# Fitting an antibody to a helix-turn-helix surface

How can one binder satisfy charged arginines, greasy side chains and exposed backbone, all lying close together? That is the problem posed by this site on a helix-turn-helix domain-containing protein from Acinetobacter. All structures and binding effects here are predicted, and none is measured.

Target: MKKQLSMMSDFEKQKLLNQFLHAPTEQLFPQESVAVYLQCSTNTLQRLRCVGGGMPYTKIGRTVAYKKQDVLEYQESRTVMNTAQLAS

Starting antibody Fv: VH: QVQLVQSGAEVKKPGASVKVSCKASGYTFTHYLINWMRQAPGQGLEWMGWINPNNGKTKYADKFQGRVTFTLDTSISTAYMELSRLRSDDTAVYYCARGDILTELMEYWGQGTLVTVSS VL: DVVMTQSPLSLPVTLGQPASISCRSSQSLEDKDGEIALHWYLQKPGQSPQLLIYKVSNRFSGVPDRFSGSGSGTDFTLKISRVEAEDVGVYYCMQILLLTATFGQGTKLEIK

Predicted complex (target, then binder):
């Protein structure tokens, strides 16, 4: 049974972060790893899935997975779009 | 500077429909929700729902299901709220507000649009 | 549906005195991560609502430090340590759950 993010120690979160950072861009990750990387809650990721227009995800039954590349692109698009919007 | 500018006041008869516009500027329109609220004279705020400009997805408060419709014209960064089968108790100021999906904050509100439904 | 109940609904206060506004929810607002999406808005006369406090206790940018929020579970409080004339208006608590918002009835603060 996968441990919920709220029950993880700082050490366990750091381990998830290291695994994410060192993985190939095509690797799939569960929401807990993505939440640690983006510094948000799994509830935030659920909201993004609910409203759409966020990171693509794959759903197999109740399991949600994200491709690392899509997570990085989401982060970049919010940063770049904000900068360009301020400049204009 | 983030800004939401709404259309002007409206006077309607019972049974009619009203469509209020909310033009957004100063941010990437498709990155945030548009929420709609209303406030009857001397009464509190009431949440009506949201629309996601990225994909057109909507959520309506149960009270308004079947009577309210949210639409968009993304080419002019504008959201619309249409309320049908108006009753006198729909007299209210209607507000749009930008909703941040990440923080759940509504920091920026339009100036409000008074809709008066008179018998 | 979550019901948000504010008290008092009318709050006359002497300038310079403290004020306290209560907000109660019909169910716990704590999510599985311990976060509480409970926010406070002020609507000054003739204006649109403006954000004061977010996530129970965080002051929004530009909000004076005489405003503070606290609470957990179902019971939340907004306090003003020393009321000023510019604080007049209607205060609303609001909760959000999966981007579905519910407002309290509002508390009208007036100077007596």
């Amino acid at each position: 049974m996968k441990k919920q993010l709220s029950m993880m120690s700082d050490f366990e979160k750091q381990k998830l972060l290291n695994q994410f950072l060192h993985a190939p861009t095509e690797q799939l990750f569960p929401q807990e790893s993505v939440a640690v990387y983006l510094q948000c809650s799994t509830n935030t990721l659920q909201r993004l899935r609910c409203v759409g227009g966020g990171m693509p995800y794959t759903k197999i039954g109740r399991t949600v997975a994200y491709k690392k590349q899509d997570v990085l692109e989401y982060q970049e698009s919010r940063t770049v779009m904000n900068t360009a919007q301020l400049a204009s | 500077q983030v800004q939401l500018v709404q259309s002007g006041a409206e006077v309607k008869k019972p049974g009619a429909s009203v469509k209020v516009s909310c033009k957004a500027s100063g941010y990437t329109f498709t990155h945030y929700l548009i929420n709609w609220m209303r406030q009857a004279p001397g009464q509190g705020l009431e949440w009506m729902g949201w629309i996601n400009p990225n994909n057109g997805k909507t959520k309506y408060a149960d009270k308004f299901q079947g009577r309210v419709t949210f639409t968009l014209d993304t080419s002019i960064s504008t959201a619309y709220m249409e309320l049908s089968r108006l009753r006198s108790d729909d007299t209210a100021v209607y507000y749009c507000a930008r909703g941040d999906i990440l923080t759940e904050l509504m920091e920026y509100w339009g100036q409000g649009t008074l809709v008066t439904v008179s018998s | 549906d979550v019901v948000m109940t504010q008290s008092p609904l009318s709050l006359p206060v002497t300038l310079g005195q403290p004020a306290s506004i209560s907000c109660r929810s019909s169910q716990s607002l704590e999510d599985k991560d311990g976060e509480i999406a409970l926010h406070w808005y002020l609507q000054k006369p003739g204006q649109s609502p403006q954000l004061l406090i977010y996530k129970v206790s965080n002051r929004f940018s530009g909000v004076p430090d005489r405003f503070s929020g606290s609470g957990s579970g179902t019971d939340f409080t907004l306090k003003i340590s020393r009321v000023e004339a510019e604080d007049v208006g209607v205060y609303y608590c609001m909760q959000i759950l999966l981007l579905t918002a519910t407002f309290g009835q509002g508390t009208k603060l007036e100077i007596k």

Numbering runs sequentially along each chain. Binder residues are marked heavy or light, and unmarked residues belong to the target. Each mutant is made from and compared with the current lead, initially the starting design.

## Around target V51 and R47

Q: Could you tell me whether heavy Y27F+L33R is likely to hurt the interaction?

A: Yes, it is predicted to hurt badly. Heavy Y27 has no stable contact beforehand, while heavy L33 rests against V51. The mutant yields no reliable binding geometry. Arginine may be unwelcome beside a valine and near positive R47, but neither mutation is tested alone.

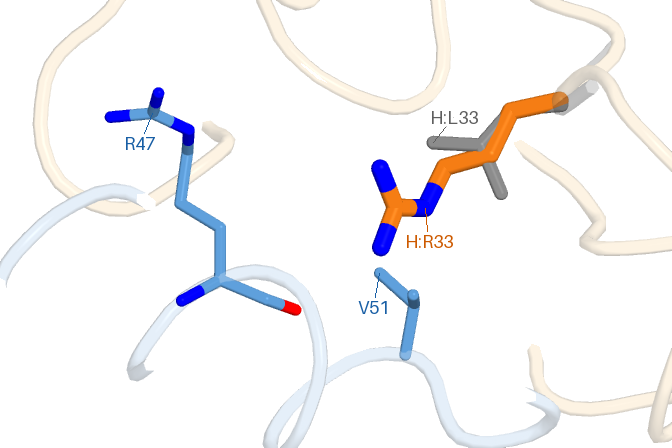
Heavy L33R is overlaid on the earlier pose near R47 and V51, with the old side chain gray, the new one orange and target residues blue. Throughout, dashed lines are the polar contacts of just the one model drawn; the description keeps to bonds found in a majority of the models.

Q: After light L97G, does the binder hold the target more or less avidly?

A: Far more avidly, by prediction, and this becomes the current lead. The leucine makes no lasting contact, and glycine only grazes R47. Neighboring light L98, however, gains contact with R47 and C50. Removing bulk may let CDR-L3 settle closer, outweighing the loss of heavy L33's contact with V51 and of backbone hydrogen bonds from heavy H31 to R78 and heavy L102 to R47.

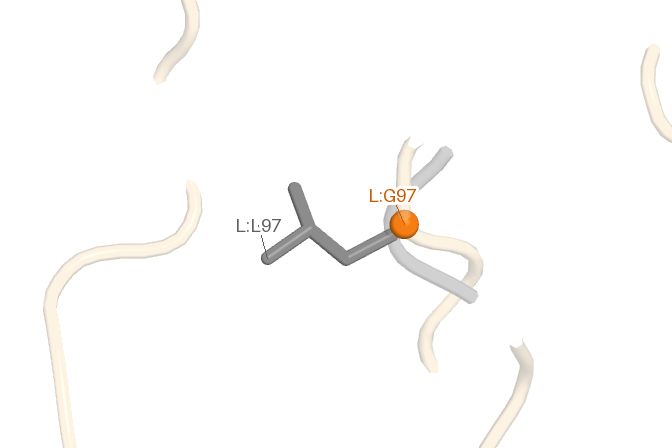
Light L97G is shown, with no target residue near enough to draw.

Q: True or false: heavy L33Y would cost some binding.

A: True, much predicted binding is lost. Tyrosine reaches V51, which the leucine no longer holds, but heavy I101 loses its backbone hydrogen bond to R47. The ring may crowd the site, so an added contact need not be a gain.

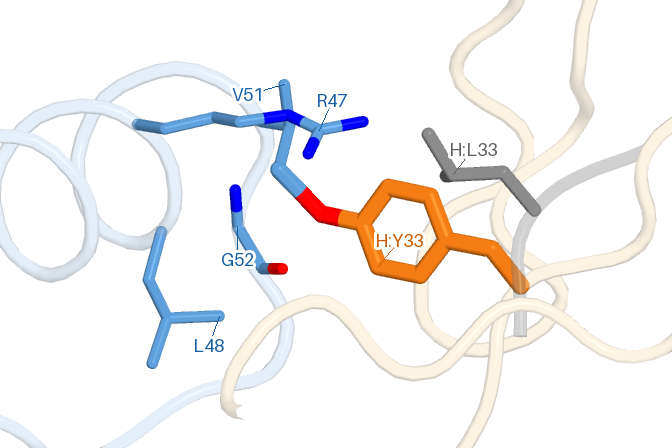
Heavy L33Y appears with R47, L48, V51 and G52.

Q: I'm worried heavy G99E+I101V might wreck binding. Should I be?

A: No, it is expected to enhance it, and both mutations join the current lead. Where glycine made no firm contact, heavy E99 forms a salt bridge with R47. Heavy V101 lies against R47 and L48, giving up the isoleucine's V51 contact and backbone hydrogen bond to R47. Heavy H31 and heavy L33 recover their lost interactions, and heavy E104 hydrogen-bonds to T44. Charge pairing plausibly helps, though the two mutations share the result.

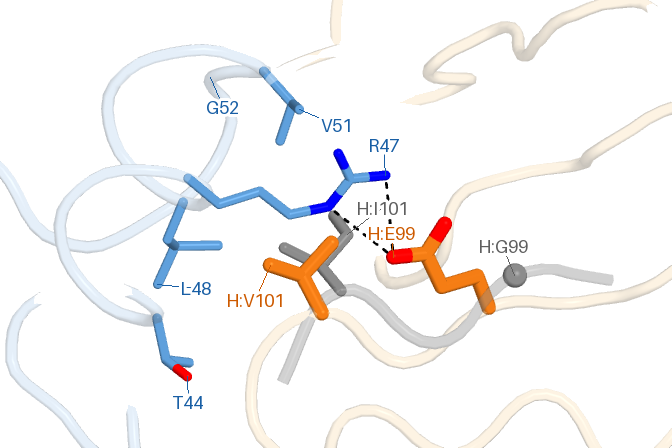
Heavy G99E+I101V appears with T44, R47, L48, V51 and G52.

Q: Is heavy E104S + light G97S an upgrade over the current lead?

A: No, it is a predicted sideways move and is not kept. Heavy S104 drops the glutamate's hydrogen bond to T44. Light G97 by now hydrogen-bonds to R47 through its backbone, and serine does the same, probably because it is small enough to fit.

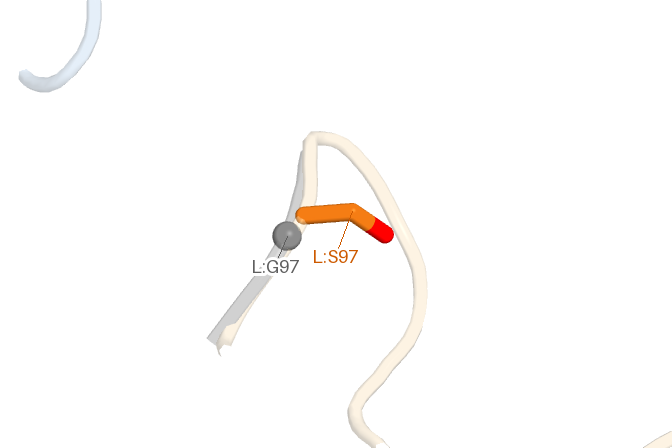
Light G97S is shown without target residues, none being close enough.

Q: Tighter or looser binding after heavy V101W?

A: Looser, as modelled. Tryptophan keeps L48 and spreads onto L38, Y74 and R78, but abandons the valine's contact with R47, as does light I96. The fit around R47 may matter more than the extra surface a large ring covers.

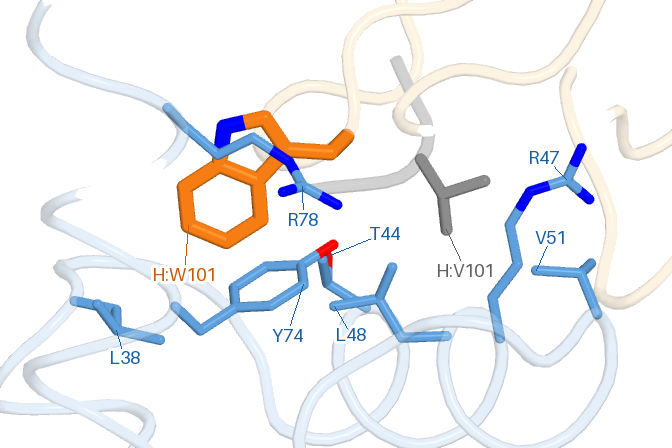
Heavy V101W appears among target residues including L38, R47, L48, Y74 and R78.

Q: Would you mind saying whether heavy N55I+E99Y is likely to hurt the interaction?

A: Yes, the computed loss is large. Heavy I55 leans on G52, but its hydrocarbon side chain cannot replace the asparagine's hydrogen bond to the V51 backbone. Heavy Y99 merely brushes R47, where glutamate formed a salt bridge. Heavy E104 picks up a bridge to R47 without rescuing the mutant. Either polar loss could be responsible.

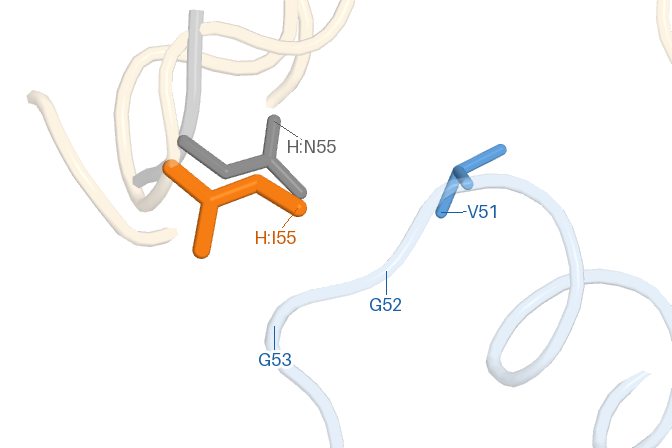
Heavy N55I appears with V51, G52 and G53.

## The flanks of the site

Q: After heavy V101Q + light D33T, is the target bound more or less avidly?

A: Less avidly, the prediction suggests. Heavy Q101 retains L48 but lets go of R47. Light D33 nestles against L5, S41 and T42, hydrogen-bonding to T42's backbone and side chain. Threonine still touches T42 but trades those bonds for one from its own backbone to S6. Both positions lose something, so blame cannot be assigned.

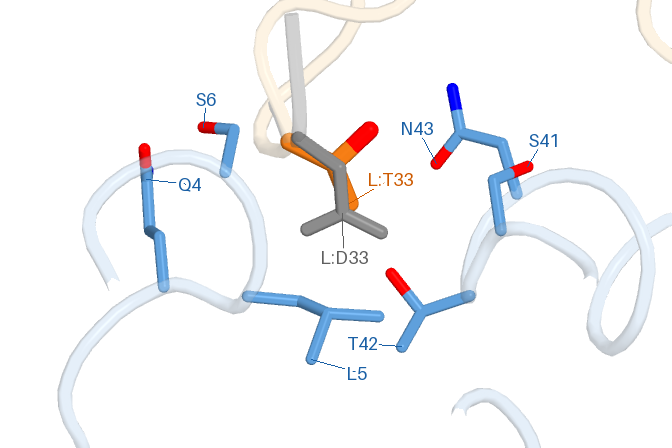
Light D33T appears with Q4, L5, S6, S41, T42 and N43.

Q: True or false: heavy Y32D would sacrifice some binding.

A: False; predicted binding is retained, and the current lead stays. Tyrosine lies against R78, whereas aspartate forms a salt bridge with it. Meanwhile, heavy V101 loses R47, heavy L102 shifts from C40 to Y74, and light D31 loses its hydrogen bond to S41. These changes may offset the new charge pair.

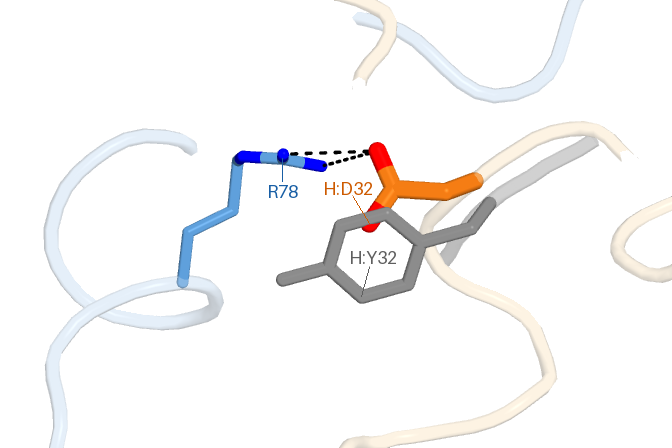
Heavy Y32D appears with R78.

Q: Should I worry that light L99I might wreck binding?

A: No, it seems to leave modelled binding alone, and it is not adopted. Leucine and isoleucine both only skim R47 and C50, so moving the side chain's branch probably disturbs little.

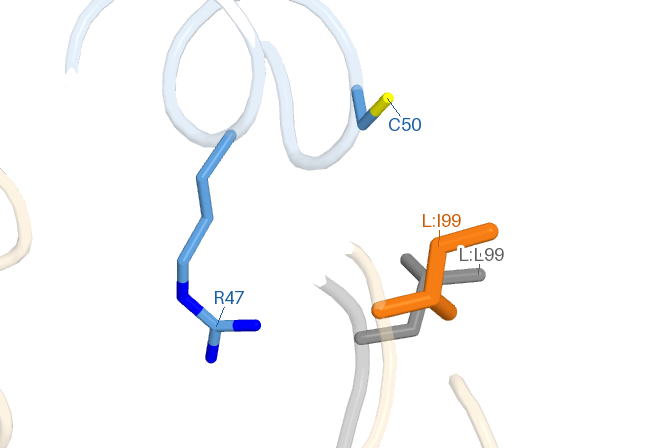
Light L99I appears with R47 and C50.

Q: Is light L99E an upgrade over the current lead?

A: No, it is predicted to be level, so leucine stays. Glutamate sits more firmly against C50, but light L98 loses its own contact there. No salt bridge to R47 appears: placing an acid near an arginine does not guarantee a pair.

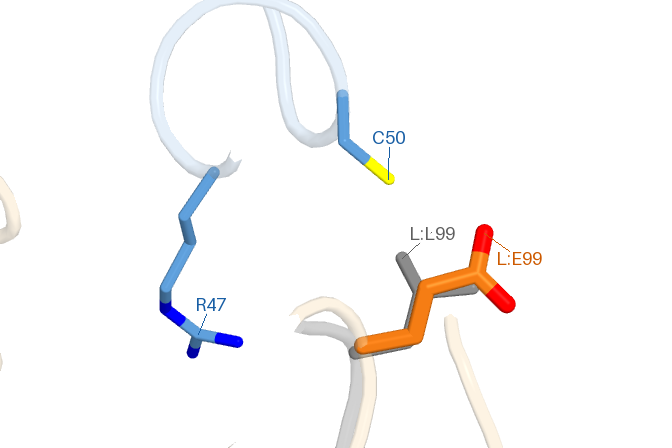
Light L99E appears with R47 and C50.

Q: Tighter or looser binding after light D33H+L98N?

A: Looser, by prediction. Histidine loses the aspartate's hydrogen bonds to T42 and makes only glancing contacts nearby. Light N98 keeps Q46, C50 and the backbone hydrogen bond to R47, but lacks the leucine's close fit against that arginine. Either change could contribute.

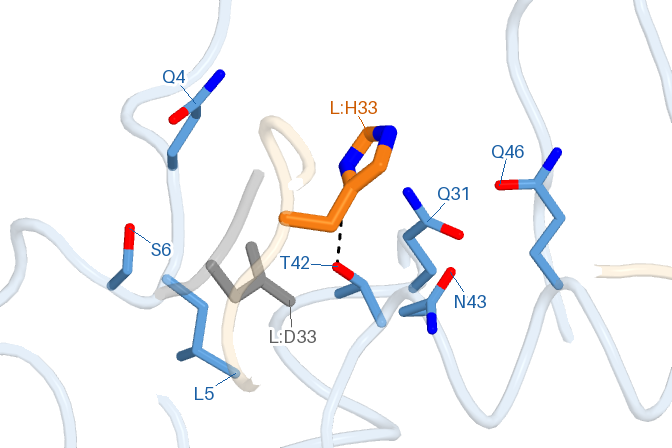
Light D33H appears among target residues including Q4, L5, S6, Q31 and T42.

## The glycine loop and the arginines

Q: Could you let me know whether heavy N52D+N55T is likely to hurt the interaction?

A: Yes, it is expected to hurt severely. Heavy N52 hydrogen-bonds to the backbone of V51 and G52, and heavy N55 to that of V51. Their replacements scarcely reach the loop. A likely reason is that asparagine's amide can donate to backbone carbonyls, while charged aspartate cannot and threonine has a shorter reach. Their separate effects are unknown.

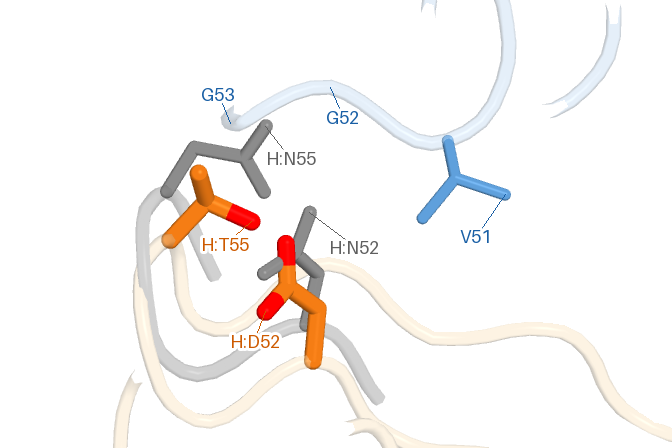
Heavy N52D+N55T appears with V51, G52 and G53.

Q: After heavy H31F+E99I, does the antibody bind more or less avidly?

A: Less avidly, as computed. Heavy H31 touches S77 and hydrogen-bonds to R78 through its backbone, whereas phenylalanine simply rests on R78. Heavy I99 loses the R47 salt bridge and finds no lasting substitute. Both mutations remove polar interactions, and either may matter.

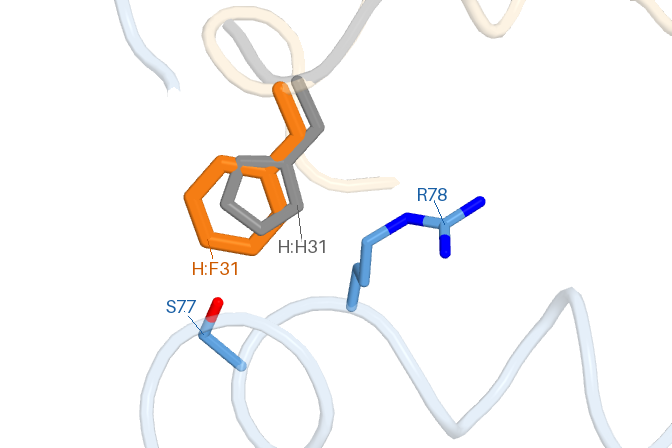
Heavy H31F appears with S77 and R78.

Q: True or false: heavy E99L would cost the binder some of its grip.

A: True, predicted binding falls. Leucine forms neither the salt bridge nor any stable contact, and light I96 slips off R47. Heavy E104 bridges to R47 instead, apparently without making up the loss. This single mutation supports the inference that an acid is valuable specifically at heavy position 99.

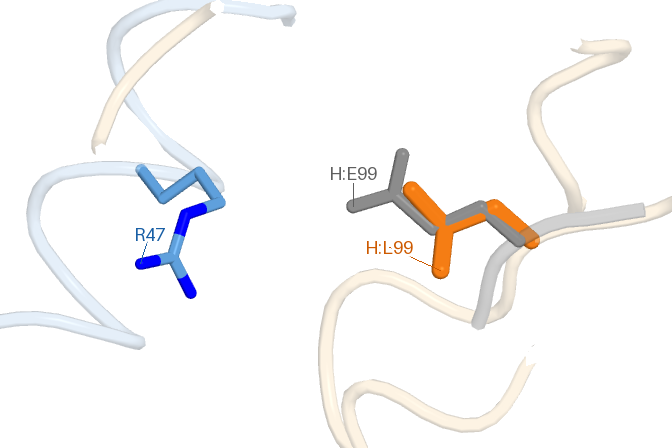
Heavy E99L appears with R47.

Q: I'm uneasy that heavy N54Y + light T100S might ruin binding. Should I be?

A: No, predicted binding holds about steady, and the current lead stands. Tyrosine lies against G53 as the asparagine does, and serine, like threonine, hardly meets R47. Unlike heavy N52 and heavy N55, heavy N54 makes no hydrogen bond to the target, which may explain its tolerance.

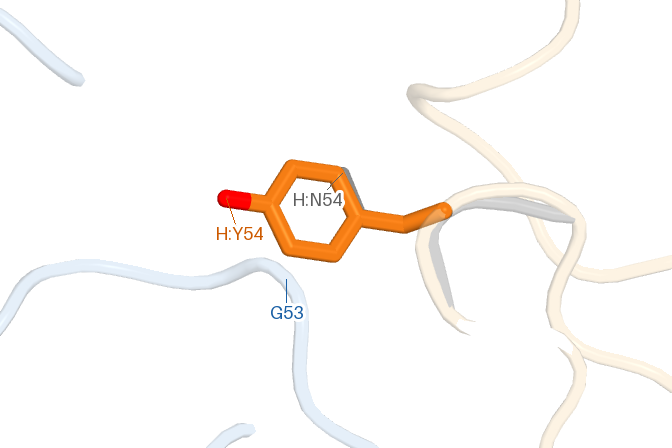
Heavy N54Y appears with G53.

Q: Is light L98I an upgrade over the current lead?

A: No, it is a sideways move in the model and is not carried forward. Isoleucine preserves the Q46 and C50 contacts and the backbone hydrogen bond to R47, while leaning on N43 in place of R47. A similar hydrophobic side chain seems to serve equally well.

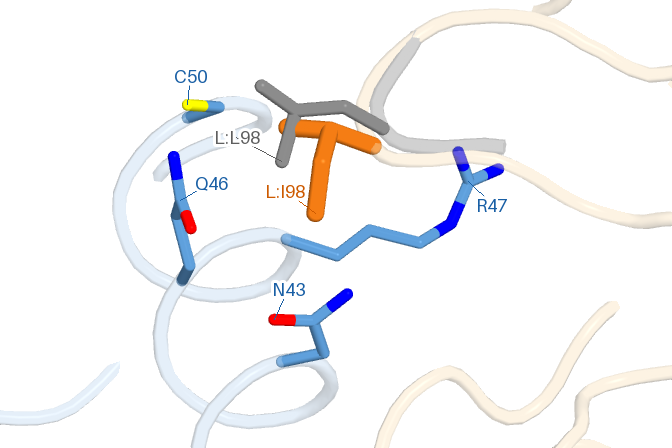
Light L98I appears with N43, Q46, R47 and C50.

## The whole interface

The best design overall carries heavy G99E+I101V and light L97G, and is predicted to bind far better than the start.

Final sequence: VH: QVQLVQSGAEVKKPGASVKVSCKASGYTFTHYLINWMRQAPGQGLEWMGWINPNNGKTKYADKFQGRVTFTLDTSISTAYMELSRLRSDDTAVYYCAREDVLTELMEYWGQGTLVTVSS VL: DVVMTQSPLSLPVTLGQPASISCRSSQSLEDKDGEIALHWYLQKPGQSPQLLIYKVSNRFSGVPDRFSGSGSGTDFTLKISRVEAEDVGVYYCMQIGLLTATFGQGTKLEIK

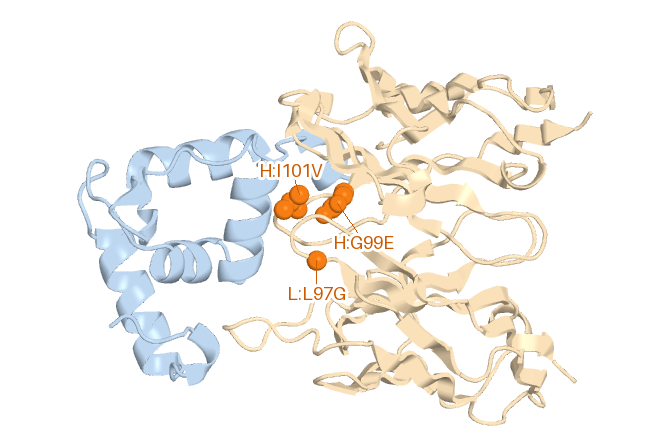
The final complex shows the target in pale blue and the binder in pale orange, with side chains that differ from the start as orange spheres.

The predictions favor a binder that surrounds R47, with glutamate at heavy 99 to pair with its charge and a compact hydrophobic residue at heavy 101 against R47 and L48. They favor a tiny residue at light 97 and leucine or isoleucine at light 98, both positions offering backbone hydrogen bonds to R47.

On either side, they favor asparagines at heavy 52 and 55 for the backbone around V51, leucine at heavy 33 against its side chain, and aspartate at light 33 for T42, although much of this evidence comes from paired mutations. Heavy 32, heavy 54 and light 99 tolerate the replacements tried, without predicted gain.

They argue against large rings at heavy 33 or 101, uncharged replacements for heavy E99, and side chains that give up the hydrogen bonds to the target's backbone.